# Substitutions in a minibinder against a DUF5615 protein

The target is a DUF5615 domain-containing protein from Methylococcales.

Target sequence: MRFLVDAQLPIGLARMLQQQGHESFHVDDLKMMQTPDREIYAWAKQNQSVIISKDEDFVILHNADDNPCVLCWIRVGNTRRKDLLEWFERLLPLIEEKILAGERLLELI

Starting binder: QEEEEEEEFDYEIIVIIIFRRGRGRRVVRIVSPERARPYYRLFIRLIRRLRRRRRRRIRIREEEDEENGYKSIIVEDDDGEPIAVVEAKKKEEQ

Predicted complex (target, then binder):
Amino acid sequence: MRFLVDAQLPIGLARMLQQQGHESFHVDDLKMMQTPDREIYAWAKQNQSVIISKDEDFVILHNADDNPCVLCWIRVGNTRRKDLLEWFERLLPLIEEKILAGERLLELI
Amino acid sequence: QEEEEEEEFDYEIIVIIIFRRGRGRRVVRIVSPERARPYYRLFIRLIRRLRRRRRRRIRIREEEDEENGYKSIIVEDDDGEPIAVVEAKKKEEQ
């Protein structure tokens, strides 16, 4: 599946997802570091991409949308980049299972 | 009065599926192992209180998926519609 990793998250998260066999981009890869959230969201819908973000603004956009793109909302606080990547990697099989089952909003705690 | 904590927490991940009535929107909460115990404990206490009252217009079912190692707790309204589902994945055996 295709992932879009928001600016607040490390580029390494997108690279880990690529190593797992997913087509994954960080917004920096797309030159979208200064792109408004609404435009990032629209891109993700157009490209059938899963958004990974800590930003509640994407949850608001998701909830307002009648046909939302998939959102992985990271709810953990500040963590070291290595710890965040390991944590996400541990959850990834379950994340994949739920997305394939049709879930569109995942809160990751 | 202390609640019993006799059950050893042997679940690795807790998945909470919340059905939103009125809009039909679902939210899945995946709780990692390091945060799972307080969430599971709180939910079990709630379920035990709801079972004891029996005056609620909800039903509570428990299911086990032994093949995949999940335990599910399903909370239904009086029409049999799911209001919430909690799935707990058991730790894998070595």

All structures here are computed, and each outcome reflects a predicted interface score, not a measured affinity.

## V31T

Binder Val31, in strand 2, only grazes target Ile109. With threonine there, the variant is far inferior to the starting design by the score, and it cannot be placed reliably on the target. So slight a contact does not explain this; perhaps the hydroxyl disturbs the binder's own packing.

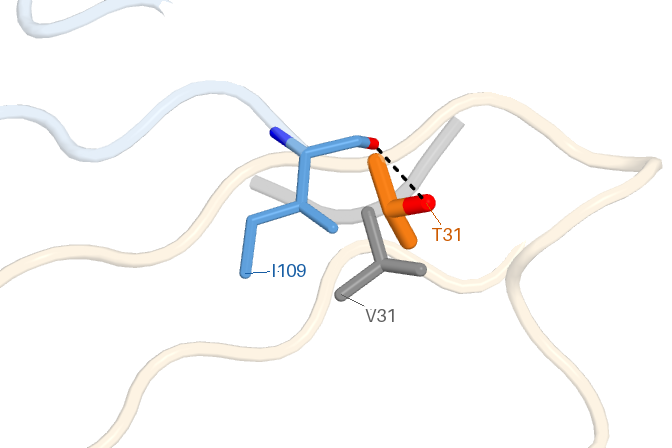
V31T beside target Ile109, with the old side chain in gray, the new one in orange and the target in blue. These views use one predicted model apiece and draw its polar contacts as dashes; the text counts only contacts that most of the models share.

## I13V+R25L

Binder Ile13, in strand 1, rests against target Leu94, while Arg25, in strand 2, hydrogen-bonds to the target backbone at Asn63 and Asp65. The score is essentially unchanged, so the start remains the incumbent. Val13 and Leu25 merely brush Leu94 and Asn63 respectively, suggesting that the original contacts are dispensable here.

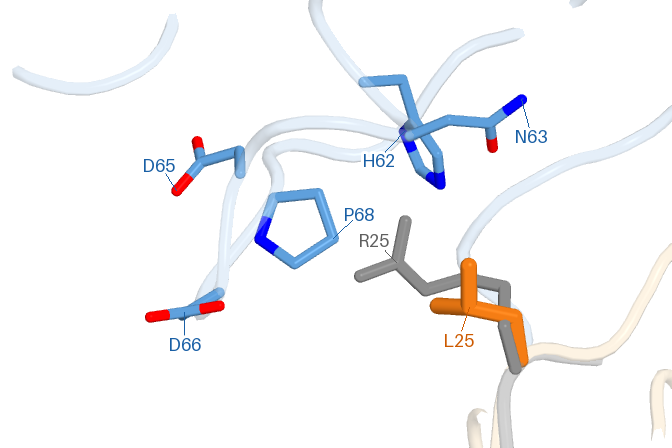
R25L with target His62, Asn63, Asp65, Asp66 and Pro68.

## I13P+S32G

Binder Ile13 contacts target Leu94; loop residue Ser32 touches target Trp87 and Leu91 and hydrogen-bonds to Trp87 and Ile109. Replacing both leaves the modelled interaction about level, and the incumbent stays. Gly32 retains only the backbone bond to Ile109. Pro13 leaves the target, but binder Ile14 and Ile16 now reach Leu94, which may compensate.

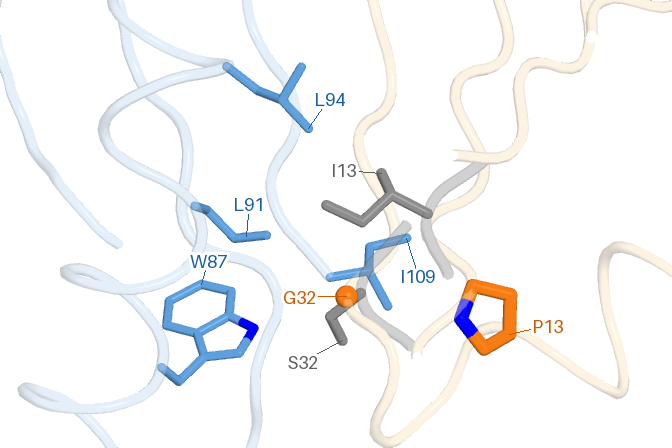
S32G and I13P with target Trp87, Leu91, Leu94 and Ile109.

## V15N

In strand 1, binder Val15 lies against Leu94 and Lys98 of a target helix. The modelled interaction gets stronger with asparagine, and this variant becomes the incumbent.

Asn15 keeps Leu94, binder Ile17 picks up Leu94 and Lys98, and binder Arg20 gains a salt bridge to target Glu107. Some contacts go, including binder Ile13 against Leu94 and binder Ile30 against target Leu91. Asparagine shows no hydrogen bond to the target, so the benefit probably comes from strand 1 settling differently against the helix.

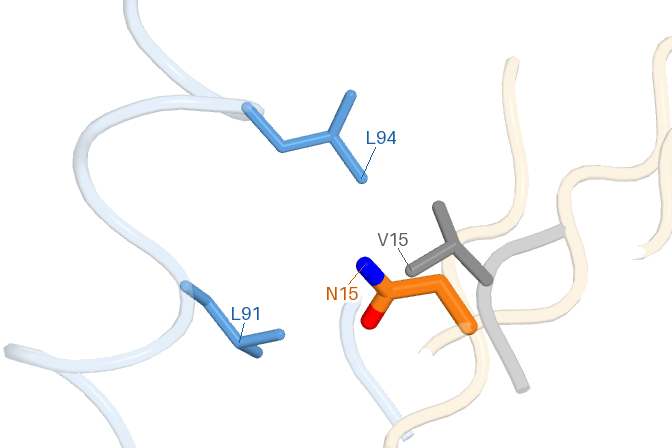
V15N near target Leu91 and Leu94, with the old binder laid onto the new pose.

## R35A

From a binder loop, Arg35 leans on target Val76 and Ile109. Alanine is inferior by the score. It keeps Ile109 but misses Val76, and binder Tyr39 also loses Ile109. Arginine's long aliphatic stem seems useful for covering this hydrophobic patch, even without a salt bridge.

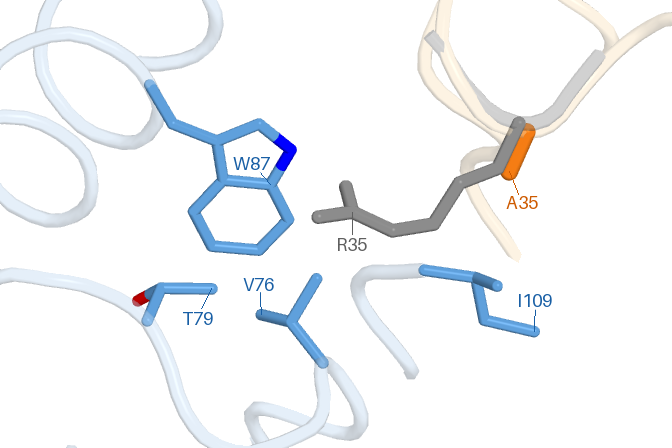
R35A with target Val76, Thr79, Trp87 and Ile109.

## N15L+R26Y

Binder Asn15 touches target Leu94, and Arg26, in strand 2, forms a salt bridge with target Glu103. Together the substitutions weaken the modelled interaction. Neutral Tyr26 only skims Glu103 and Leu105 of the target, and Leu15 has no lasting contact. Binder Ile14 and Ile16 replace Ile17 on the target helix, and binder Arg20 loses its bridge. The lost charge pairs are a plausible cause, though either substitution could be responsible.

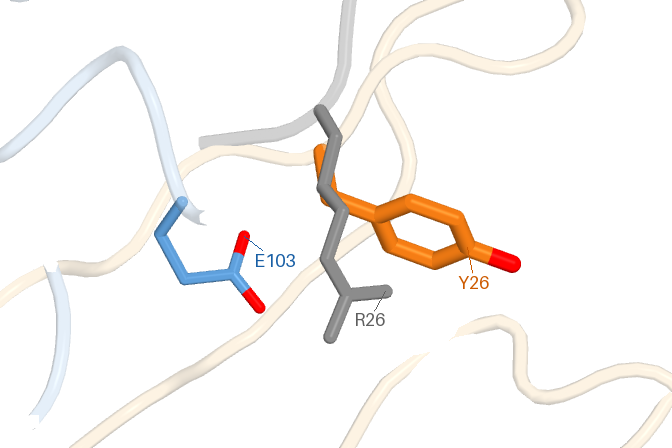
R26Y beside target Glu103.

## R25E+Y39F

Binder Arg25 bonds to the target backbone at Asn63 and Asp65, while Tyr39, in helix 2, sits against target Ile109. This pair is markedly inferior by the score. Glu25 makes only glancing contact with target His62 and Pro68, and Phe39 no longer holds Ile109. A carboxylate may be unwelcome near target Asp65 and Asp66, but the missing tyrosine hydroxyl could also matter.

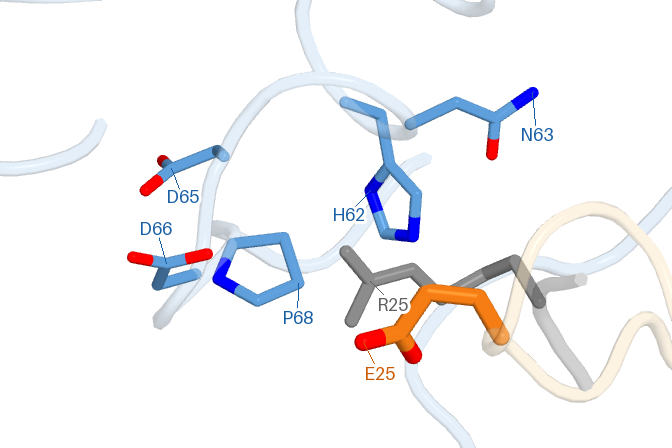
R25E with target His62, Asn63, Asp65, Asp66 and Pro68.

## V86A+A88L

Neither Val86 nor Ala88, both in binder strand 5, makes a persistent target contact. The variant is superior by the score, and both substitutions join V15N in the incumbent. The new residues also stay off the target, so the contacts offer no explanation. Redistributing bulk along this strand may improve the binder's own packing.

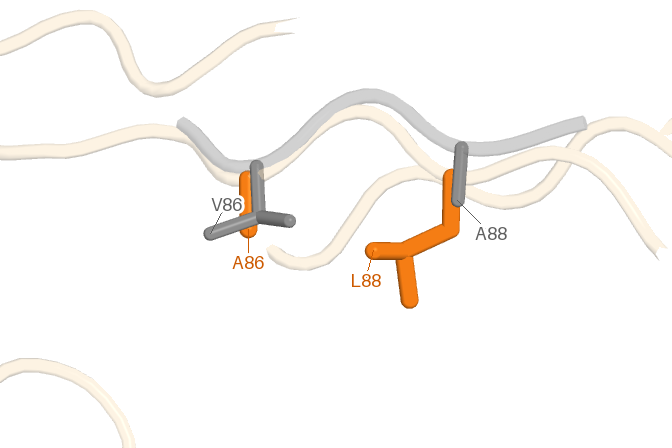
V86A and A88L, with no target residue close enough to draw.

## V28P

Binder Val28, in strand 2, touches target Glu103 and Leu106 and pairs its backbone with target Leu105 and Glu107. Proline makes the modelled interaction much weaker. The side-chain contacts survive, but the bond to Leu105 disappears, as expected for a residue with no amide hydrogen. Binder Ile17, Arg25 and Arg26 also lose contacts. Interrupted strand pairing is the likely cause.

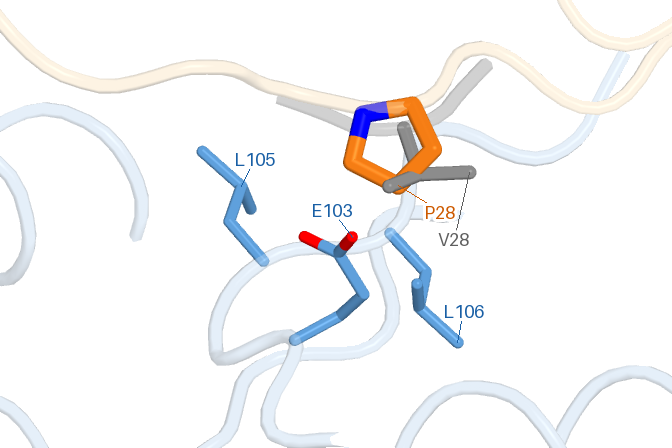
V28P with target Glu103, Leu105 and Leu106.

## R25V+E34G

Binder Arg25 hydrogen-bonds to target Asn63 and Asp65, and loop residue Glu34 pairs with target Arg90. By the score, the result is inferior to the incumbent. Val25 touches Asn63 without the hydrogen bonds, and Gly34 loses the salt bridge. Since leucine was tolerated at position 25, suspicion falls on E34G, though it is not tested alone.

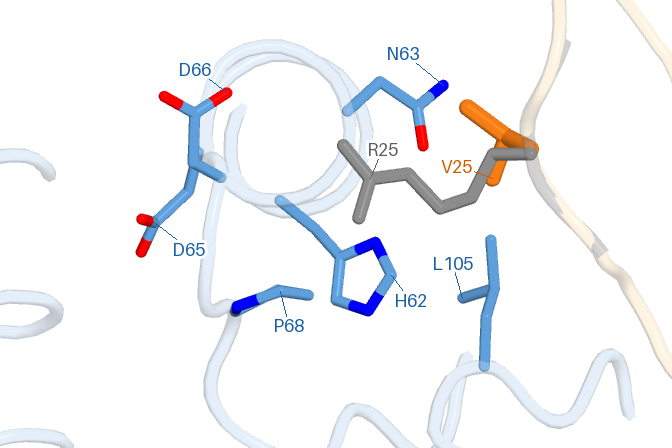
R25V with target His62, Asn63, Asp65, Asp66, Pro68 and Leu105.

## V28A+S32G

The binder's Val28 side chain meets target Glu103 and Leu106, and its Ser32 meets target Trp87 and Leu91. When both are trimmed, the modelled interaction gets weaker. Backbone pairing persists, but these residues no longer reach Leu106, Trp87 or Leu91. S32G was tolerated earlier, which points toward lost valine packing, although that was in a different background.

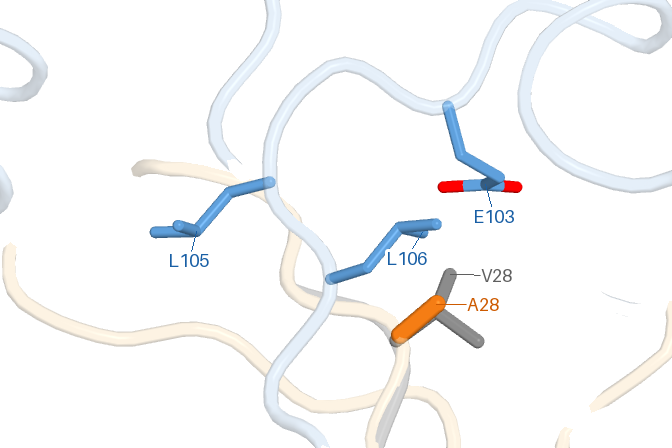
V28A with target Glu103, Leu105 and Leu106.

## R29E+R35Q

Binder Arg29, in strand 2, bridges to target Glu107 despite lying near target Arg75; binder Arg35 covers target Val76 and Ile109. The variant proves far inferior by the score. Glu29 now sets a negative charge beside Glu107, and Gln35 keeps only Ile109. Repulsion probably compounds the loss of Val76, also seen with R35A.

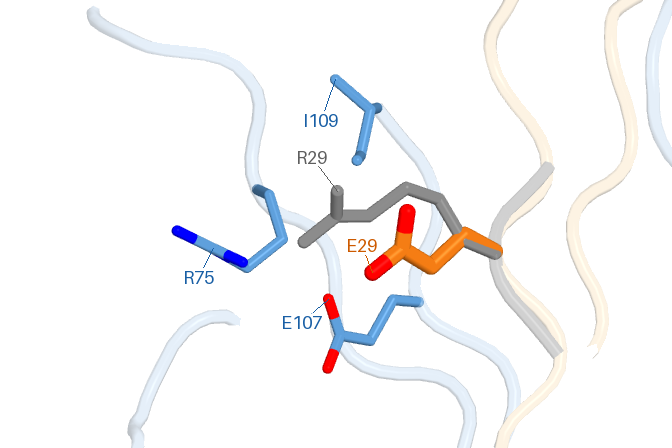
R29E with target Arg75, Glu107 and Ile109.

## V27I

Binder Val27, in strand 2, rests on target Leu105. Isoleucine makes no appreciable difference to the score and is not carried forward. It touches the same leucine, so the extra carbon apparently fits without adding anything useful.

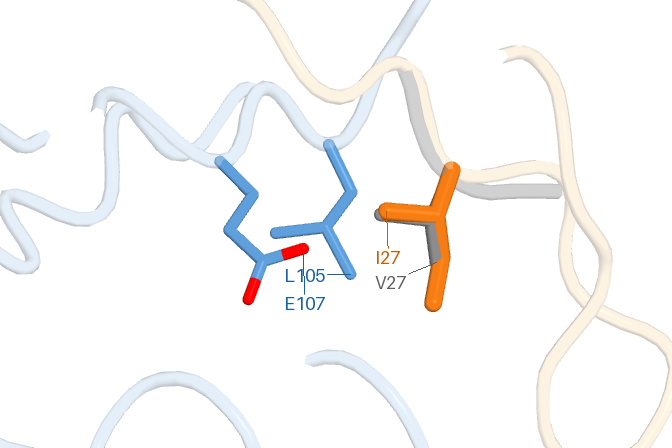
V27I with target Leu105 and Glu107.

## P82E

Pro82 lies in a binder loop without a consistent target partner. With glutamate, the score is comparable and the incumbent stands. Glu82 just reaches target Lys98 but forms no salt bridge, while binder Val28 loses target Leu106. Neither shift appears to count for much.

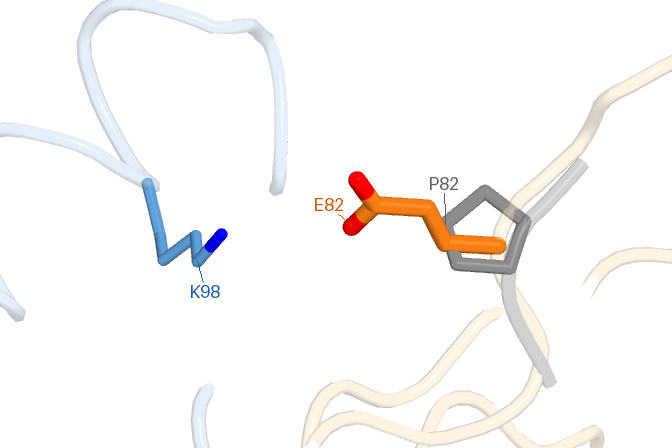
P82E near target Lys98.

## R26L+V28G

Binder Arg26 bridges to target Glu103, and binder Val28 both packs and pairs with the target strand. The modelled interaction becomes far weaker, with no dependable placement from which to read contacts. Leucine removes the charge, and glycine, a poor strand former, may loosen the pairing; their shares cannot be separated.

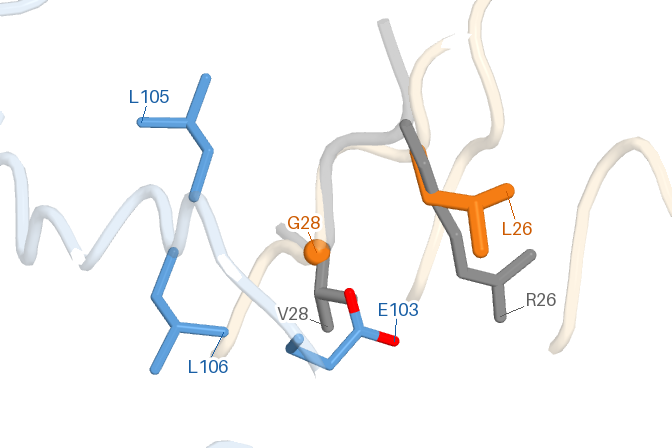
V28G and R26L with target Glu103, Leu105 and Leu106.

## R20Q+Y39I

Binder Arg20 reaches from strand 1 to target Glu107, and binder Tyr39 contacts target Ile109. This variant is greatly inferior by the score, and its position on the target is uncertain. Losing the salt bridge, exchanging an aromatic ring for a β-branched side chain in a helix, or both could account for it.

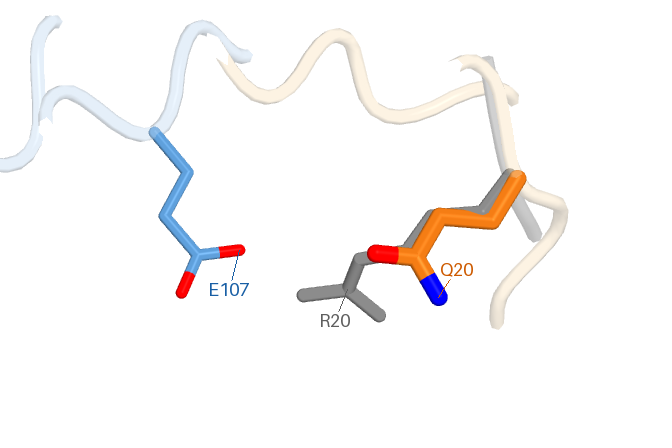
R20Q beside target Glu107.

## The final design and what the target favors

The best design is V15N+V86A+A88L, far superior to the start by the score and with a confidently predicted interface.

Final binder: QEEEEEEEFDYEIINIIIFRRGRGRRVVRIVSPERARPYYRLFIRLIRRLRRRRRRRIRIREEEDEENGYKSIIVEDDDGEPIAVAELKKKEEQ

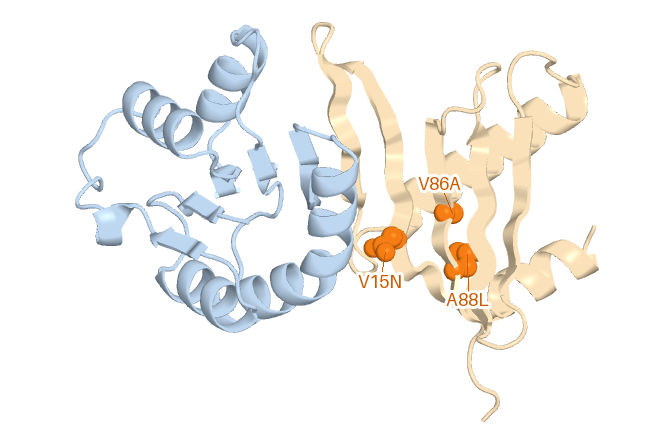
The final complex, with the target in pale blue, the binder in pale orange and the side chains of V15N+V86A+A88L as orange spheres.

The predictions favor a binder that pairs with the target strand from Leu105 to Ile109, through the backbones of binder Val28, Ile30 and Ser32. Position 28 appears to need an amide hydrogen and valine's bulk, whereas position 27 accepts valine or isoleucine.

Around that strand, they favor complementary charges: binder Arg20 and Arg29 with target Glu107, binder Arg26 with target Glu103, and binder Glu34 with target Arg90, although none was changed alone. Binder Ile17 and Ile30 cover target Leu94, while the binder's long Arg35 and aromatic Tyr39 cover target Ile109. The binder's Asn15 and its Ala86 and Leu88 pair seem to help indirectly.

The predictions argue against proline or very small residues at binder position 28, threonine at 31, and shortening Arg35. More tentatively, they disfavor acidic residues at 25 or 29 and replacing Tyr39.